User: The target is Crossover junction endodeoxyribonuclease RusA, and the starting binder is a nanobody. Each chain is numbered sequentially.
Target sequence: MSMVYFFVPGKVQGKARPRFSSRSGTVYTPGKTKSYERQIAEAYEAQHGPCFEGAVMVVIEAVFPIPKSWPRAKKAEALAGKLPPGKPDIDNILKVVLDGLNGIAYEDDKQVVLTQCKKVYADTTRPAGLYVHVIHLDSPHE
Starting binder sequence: QVQLVESGGGLVQAEGSLRLSCLVSGDTGITIELGWYRQAPGKQREFVARILLDLFIGYADSVRGRFTISKDNSKKTLYLQMGSLQPEDTAVYYCRLVSWGDYWGQGTQVTVSS

Here is the predicted structure of the unmutated complex.
């Protein structure tokens, strides 16, 4: 299998910044981020995705719900791509996906040589959530 | 339903040229990869050229500088311009699309005579 496609339902989350616990004296990642990374890994594994050797490409579509309370004109702007989705930031979305797949879709995220991450509002054709392709590249880098 | 139909294969003399075409039909959704692969008799299918995310063009080392991949979105057609053909380029050439799924064409035979 050279490609795995999966969906993570629910609100798109980003990587939370590591925090220092003054009580334990350690650096930790907040539990919310850890749980979302597990959801990503589980969604990949549910597709029977392999751990790829060599170069990998990851393509991410973060699909945000359009609030029902918005005026018709604002909903139209969102669908037309004229209104950017809010938090989480795109770099945090990319980071949580790559970290969630680390040791799962590849042994080390250095194997990820090409990526695309997009934030869009949901239209009527599919539910809001996180859509991910993991693609094994058959050749060395380009 | 997605279909890929290759054409343009045939017999050509060494140092000759051919242009392969791949007509892409159906609702393809997001286009992650559109590319060419080949399989010579008794060998595994190998990468030739591809366009990733409609932006990043890559070639196998064996064809770099001799082959050119391109596409025409208005005609929904992927091309492979093959120049300076050698007998080692003899193979069945396959068009590939990676989108919602992983799709392959039927292949077109290219034979390069010495």
């Amino acid at each position: 299998m050279s490609m795995v496609y999966f969906f993570v339902p629910g609100k798109v989350q980003g990587k939370a910044r590591p925090r220092f616990s003054s009580r334990s004296g350690t650096v930790y990642t907040p539990g919310k981020t850890k749980s979302y990374e597990r959801q990503i890994a589980e969604a990949y594994e549910a597709q029977h995705g392999p751990c790829f050797e060599g170069a990998v490409m990851v393509v991410i579509e973060a699909v945000f719900p359009i609030p029902k309370s918005w005026p018709r004109a604002k909903k139209a702007e969102a669908l037309a791509g004229k209104l950017p989705p809010g938090k989480p930031d795109i770099d945090n979305i990319l980071k949580v996906v790559l970290d969630g797949l680390n040791g799962i879709a590849y042994e080390d995220d250095k194997q990820v040589v090409l990526t695309q991450c997009k934030k869009v509002y949901a239209d009527t054709t599919r539910p809001a959530g996180l859509y991910v392709h993991v693609i094994h590249l058959d050749s060395p880098h380009e | 339903q997605v279909q890929l139909v290759e054409s343009g294969g045939g017999l050509v003399q060494a140092e000759g040229s051919l242009r392969l075409s791949c007509l892409v039909s159906g609702d393809t959704g997001i286009t992650i990869e559109l590319g060419w692969y080949r399989q010579a008799p008794g060998k595994q299918r190998e990468f030739v050229a591809r366009i990733l995310l409609d932006l990043f063009i890559g070639y196998a080392d064996s064809v770099r500088g001799r082959f050119t991949i391109s596409k025409d979105n208005s005609k929904k057609t992927l091309y492979l311009q093959m120049g300076s053909l050698q007998p080692e380029d003899t193979a069945v050439y396959y068009c590939r699309l990676v989108s919602w799924g992983d799709y392959w064409g039927q292949g077109t035979q290219v034979t390069v005579s010495s």
Structures and outcomes here are computed, not measured, so any effect on binding is a model's prediction. What does the first change, I32V in CDR1 of the binder, do?

Expert: I32V ranks better than the starting design and becomes the parent. The start has no confidently predicted placement on the target, so there are no old contacts to compare. With V32, the model places the side chain against the target's M3, V59, H133 and I135, a largely hydrophobic patch on its strands. A small hydrophobic side chain plausibly suits that patch, though isoleucine is hydrophobic too, and the contacts don't show why valine does better.

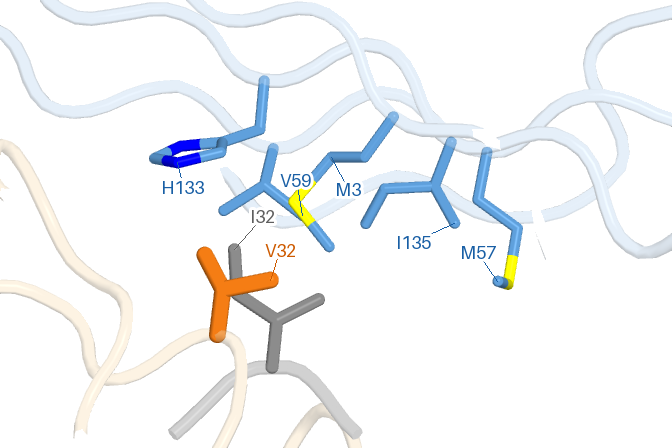
Binder change I32V, with the old side chain in gray, the new one in orange and target residues M3, M57, V59, H133 and I135 in blue. Throughout, dashed lines are the polar contacts of just the one model drawn; a bond that most other predictions lack is treated as absent in the text.

User: Keeping V32, what about L52F in CDR2?

Expert: That design is a poorer predicted binder, so L52 stays. In the parent, L52 rests against the target's M1. With F52 the model no longer settles on a confident placement. Both side chains are hydrophobic, so greasiness alone is not the issue; the larger aromatic ring may be harder to accommodate.

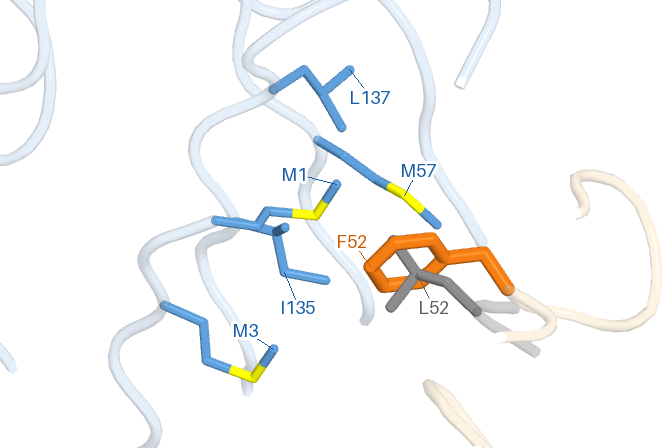
Binder change L52F, shown with target residues M1, M3, M57, I135 and L137.

User: Next, two changes together: E33L in CDR1 and W100P in CDR3.

Expert: Predicted binding is greatly improved, and both changes join V32 in the parent. E33 only grazes the target's M1 and M3, whereas L33 packs against both. W100 lies on the target's R126 and Y131; P100 instead meets Y5 and H133. Elsewhere, the binder's D27 now contacts R126 and S99 hydrogen-bonds to H133, while V32 loses M3, R50 loses M1 and L53 loses V59. Swapping a charged side chain for a hydrophobic one beside two methionines probably helps, but the two changes were made together, so their shares can't be separated.

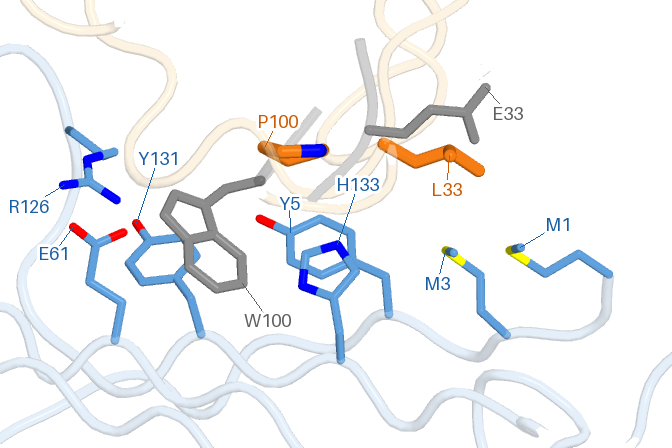
Binder changes W100P and E33L, shown with target residues M1, M3, Y5, E61, R126, Y131 and H133.

User: From that parent, how does the pair L53K in CDR2 and S99N in CDR3 fare?

Expert: It ranks far worse, and the parent is unchanged. There, L53 packs on the target's M57 and S99 hydrogen-bonds to H133. The double variant has no confident predicted placement, so neither contact can be counted on. A positive charge in place of leucine beside M57 is a likely liability, but N99 could also be contributing.

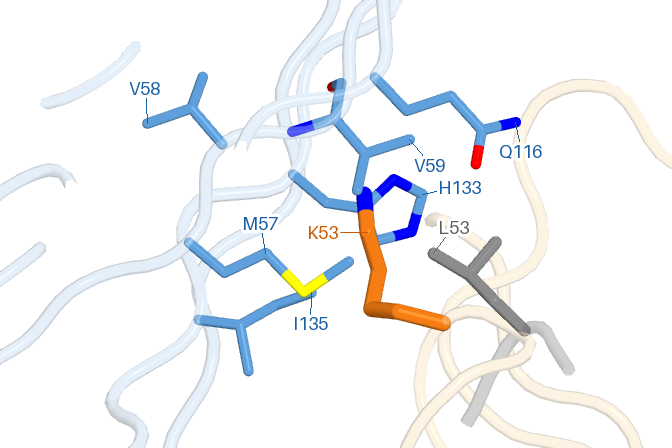
Binder change L53K, laid onto the parent's pose, with target residues M57, V58, V59, Q116, H133 and I135.

User: And three at once: G29R and L33Y in CDR1, with P100L in CDR3?

Expert: This design is a much poorer predicted binder and is dropped. In the parent, G29 sits lightly near the target's E61 and R126, L33 packs on M1 and M3, and P100 packs on Y5 and H133. None of this survives as a confident prediction. R29 could be drawn to E61 but repelled by R126, and with three changes together no single one can be blamed.

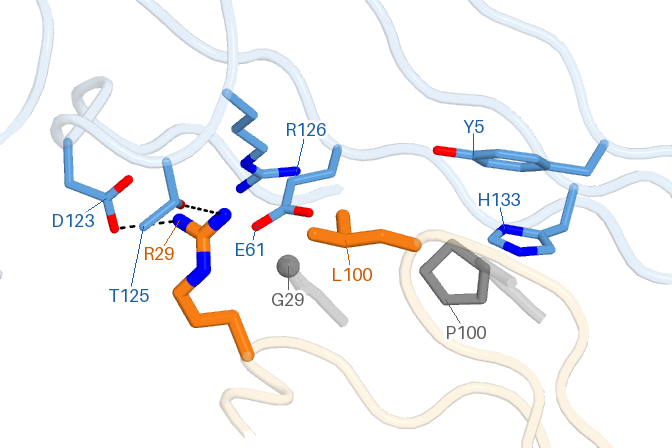
Binder changes G29R and P100L, shown with target residues Y5, E61, D123, T125, R126 and H133.

User: Another three: L34M in CDR1, I57M in CDR2 and V98I in CDR3?

Expert: The trio ranks better, and all three changes carry forward. None of these positions has a steady contact with the target, before or after. All three swaps keep a hydrophobic side chain, so any benefit may come indirectly, through the binder itself, but the contacts don't explain it.

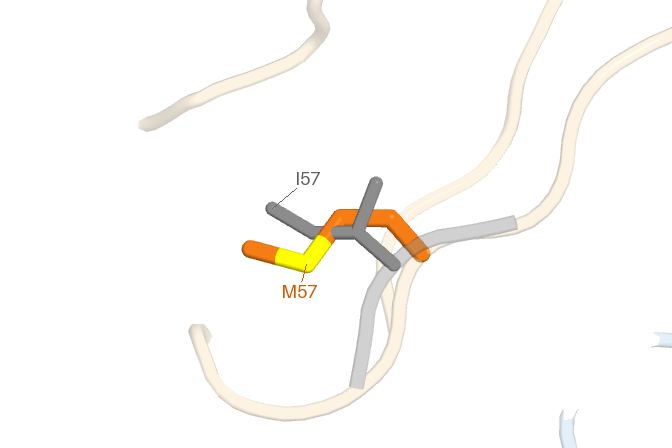
Binder change I57M, with no target residue close enough to be drawn.

User: On this updated parent, what happens with V32F in CDR1, R50Y in CDR2 and S99N in CDR3?

Expert: Predicted binding is sharply reduced, so the parent holds. Its V32 packs on the target's H133, S99 hydrogen-bonds to that same residue, and R50 both packs on E142 and uses its side chain to hydrogen-bond to E142's backbone. The variant has no confident placement. Y50 gives up a positive charge next to an acidic residue, a plausible cost, but the three effects can't be told apart.

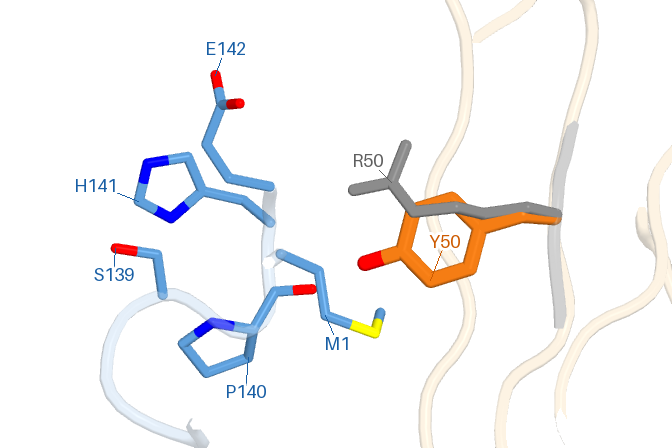
Binder change R50Y, laid onto the parent's pose, with target residues M1, S139, P140, H141 and E142.

User: Suppose two CDR1 positions go back to their starting residues: V32I and L33E?

Expert: The design ranks far worse and isn't kept. V32 packs on the target's H133 and L33 on M3 in the parent; after the double reversal, no confident pose remains. Putting a charge back beside M3 likely hurts, in line with the earlier gain when E33L came in with W100P, though I32 may share the loss.

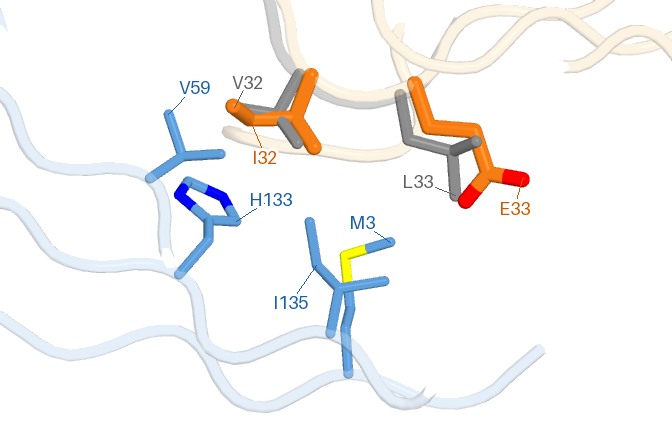
Binder changes V32I and L33E, shown with target residues M3, V59, H133 and I135.

User: What about D27E in CDR1 with S99Y in CDR3?

Expert: It is a far poorer predicted binder, and the parent stays. D27 forms a salt bridge with the target's R126 and packs on it, despite sitting near the like-charged D123. S99 hydrogen-bonds to H133. The model loses confidence in the whole placement once both change. E27 keeps the negative charge, so charge alone doesn't explain the result; the much bulkier Y99 is one possible cause, but the pair leaves this open.

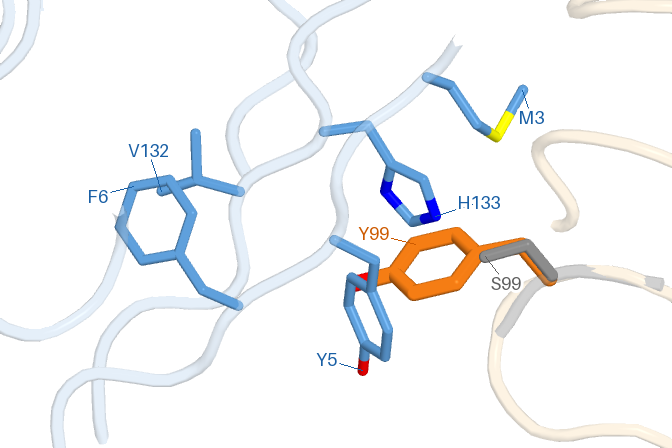
Binder change S99Y, laid onto the parent's pose, with target residues M3, Y5, F6, V132 and H133.

User: Now a single change, L52Y in CDR2.

Expert: L52Y ranks worse, so leucine remains. In the parent, L52 packs on the target's M1, M57 and I135. Y52 is still confidently placed and still touches M1 and I135, but it loses M57. Tyrosine is larger and more polar, which probably suits this hydrophobic spot less well.

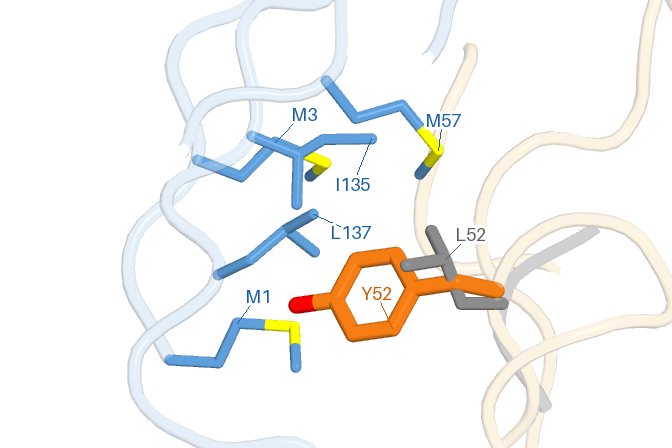
Binder change L52Y, shown with target residues M1, M3, M57, I135 and L137.

User: And L52Y again, now joined by I30Y in CDR1 and S99L in CDR3?

Expert: Predicted binding falls a long way, and the parent is kept. Its I30 packs on the target's V59, E61 and K118, and hydrogen-bonds to E61 through its own backbone; S99 bonds to H133. The combination has no confident placement. L52Y is already unfavorable alone, but the larger drop can't be assigned to either partner. L99 does lack the hydroxyl that serine has for hydrogen bonding.

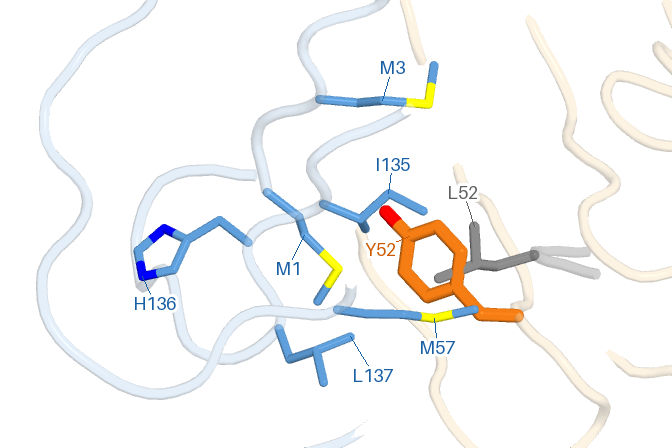
Binder change L52Y, shown with target residues M1, M3, M57, I135, H136 and L137.

User: Does D27S in CDR1 with L52F in CDR2 do any better?

Expert: No, this design ranks far worse than the parent, which stands. S27 gives up the salt bridge to the target's R126 and gains hydrogen bonds to D123 and T125. F52 keeps M1 and I135 but not M57. Nearby, the binder's F56 takes over packing on L114 from L55. Losing the charge pairing with R126 is a likely cost, though F52 may add to it.

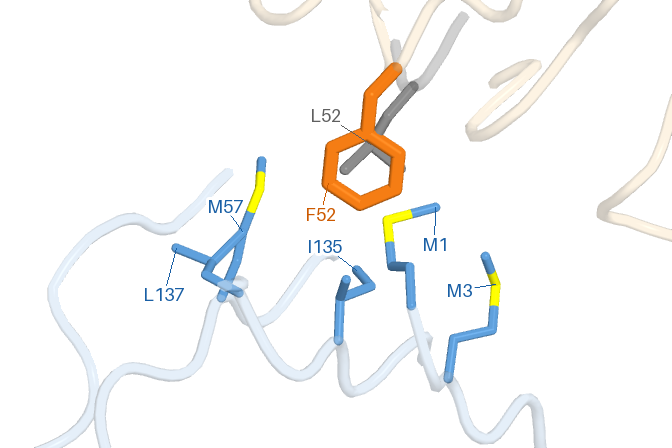
Binder change L52F, shown with target residues M1, M3, M57, I135 and L137.

User: How about V32I in CDR1 with P100Y in CDR3?

Expert: The pair is a much poorer predicted binder, and neither change is retained. I32 actually touches more of the target than V32 does: M3 and V59 as well as H133. Y100 leaves H133 for R126 and Y131, and hydrogen-bonds to Y5 through its backbone. Meanwhile, D27 loses its packing on R126 and L33 its packing on M3. Bulky Y100 may displace these neighbors, but that is a guess; the added contacts clearly don't bring a better rank.

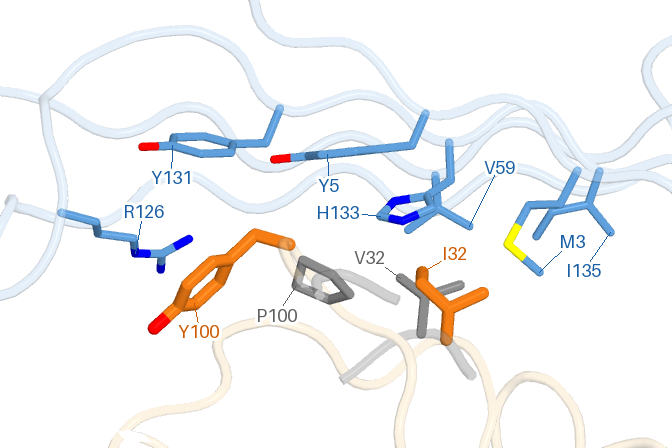
Binder changes V32I and P100Y, shown with target residues M3, Y5, V59, R126, Y131, H133 and I135.

User: Back to one position: L52K in CDR2?

Expert: On its own, L52K ranks far worse, so L52 is retained. K52 keeps I135 but loses the target's M1 and M57. Its side chain gains a hydrogen bond to the backbone of E142, and F56 picks up L114 and L137. These gains don't make up for the change, probably because a charged side chain is a poor match for the methionines.

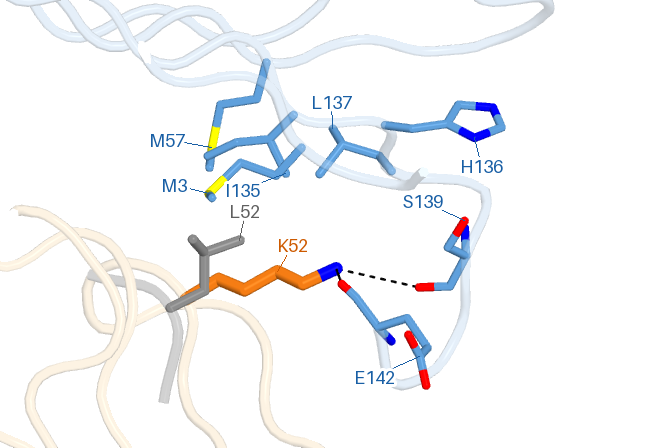
Binder change L52K, shown with target residues M3, M57, I135, H136, L137, S139 and E142.

User: And V32S in CDR1 with L55I in CDR2?

Expert: Predicted binding is much reduced, and the parent doesn't change. V32 packs on the target's H133 and L55 on L114; with both altered, no confident placement is left. L55I stays hydrophobic, so the polar S32 is the likelier problem, but the pair doesn't prove it.

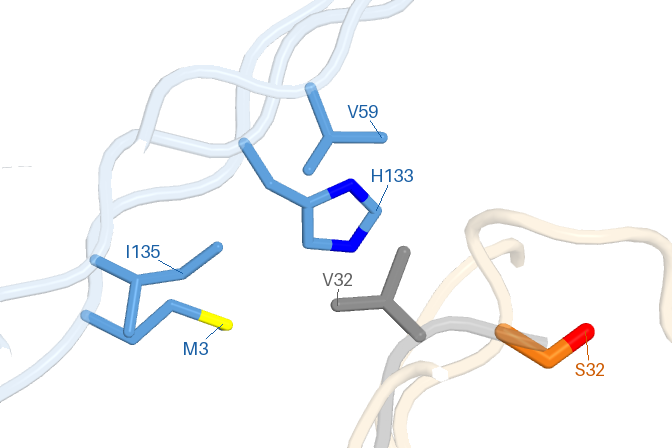
Binder change V32S, shown with target residues M3, V59, H133 and I135.

User: What of D27Y, G29D and L33Y, all in CDR1?

Expert: This trio ranks far worse and is set aside. Y27 loses the salt bridge to the target's R126 and only brushes E61. D29 forms its own salt bridge with R126, but sits near the like-charged E61. Y33 still packs on M3. Moving the negative charge from 27 to 29 may bring that repulsion into play, though Y33 could matter too.

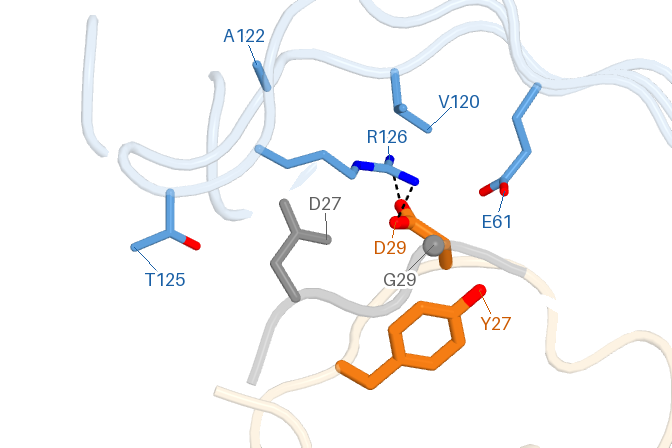
Binder changes D27Y and G29D, shown with target residues E61, V120, A122, T125 and R126.

User: Which design ends up best?

Expert: The parent from the L34M, I57M and V98I step. It carries I32V, E33L, L34M, I57M, V98I and W100P, ranks far better than the start, and has a confidently predicted interface.
Best design: QVQLVESGGGLVQAEGSLRLSCLVSGDTGITVLMGWYRQAPGKQREFVARILLDLFMGYADSVRGRFTISKDNSKKTLYLQMGSLQPEDTAVYYCRLISPGDYWGQGTQVTVSS

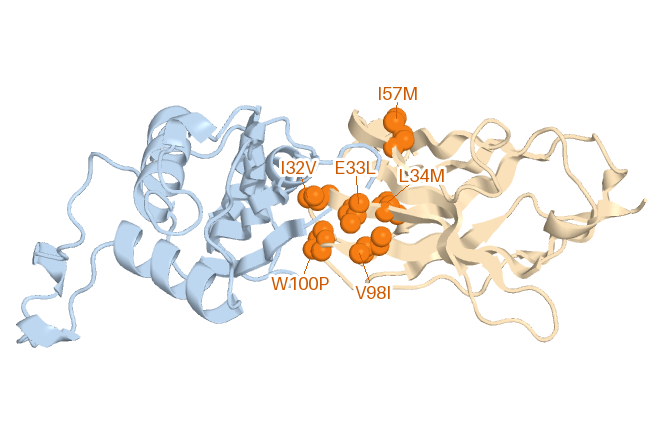
The whole complex, with the target in pale blue, the binder in pale orange and the side chains that differ from the start as orange spheres.

User: So what does this target want from a binder?

Expert: The predictions favor a hydrophobic core with a few polar contacts around it. Position 52 is the clearest case: leucine, against M1, M57 and I135, outranks phenylalanine, tyrosine and lysine, each tested alone. Aromatic bulk and charge are both best avoided there.

At 32, valine beats isoleucine in the starting design; later phenylalanine, isoleucine and serine variants all fail, but always alongside other changes. Leucine at 33, near M3, and proline at 100, near Y5 and H133, arrived together, and every design that replaces either ranks far worse, again in combination.

Around that core, the favored design keeps D27 paired with R126, R50 at E142 and a small serine at 99 bonded to H133. I30, L53 and L55 add hydrophobic packing. Replacements at these positions were only tried in groups, so their individual value is less certain. The predictions also caution against counting contacts: several variants gain new ones and still rank far worse.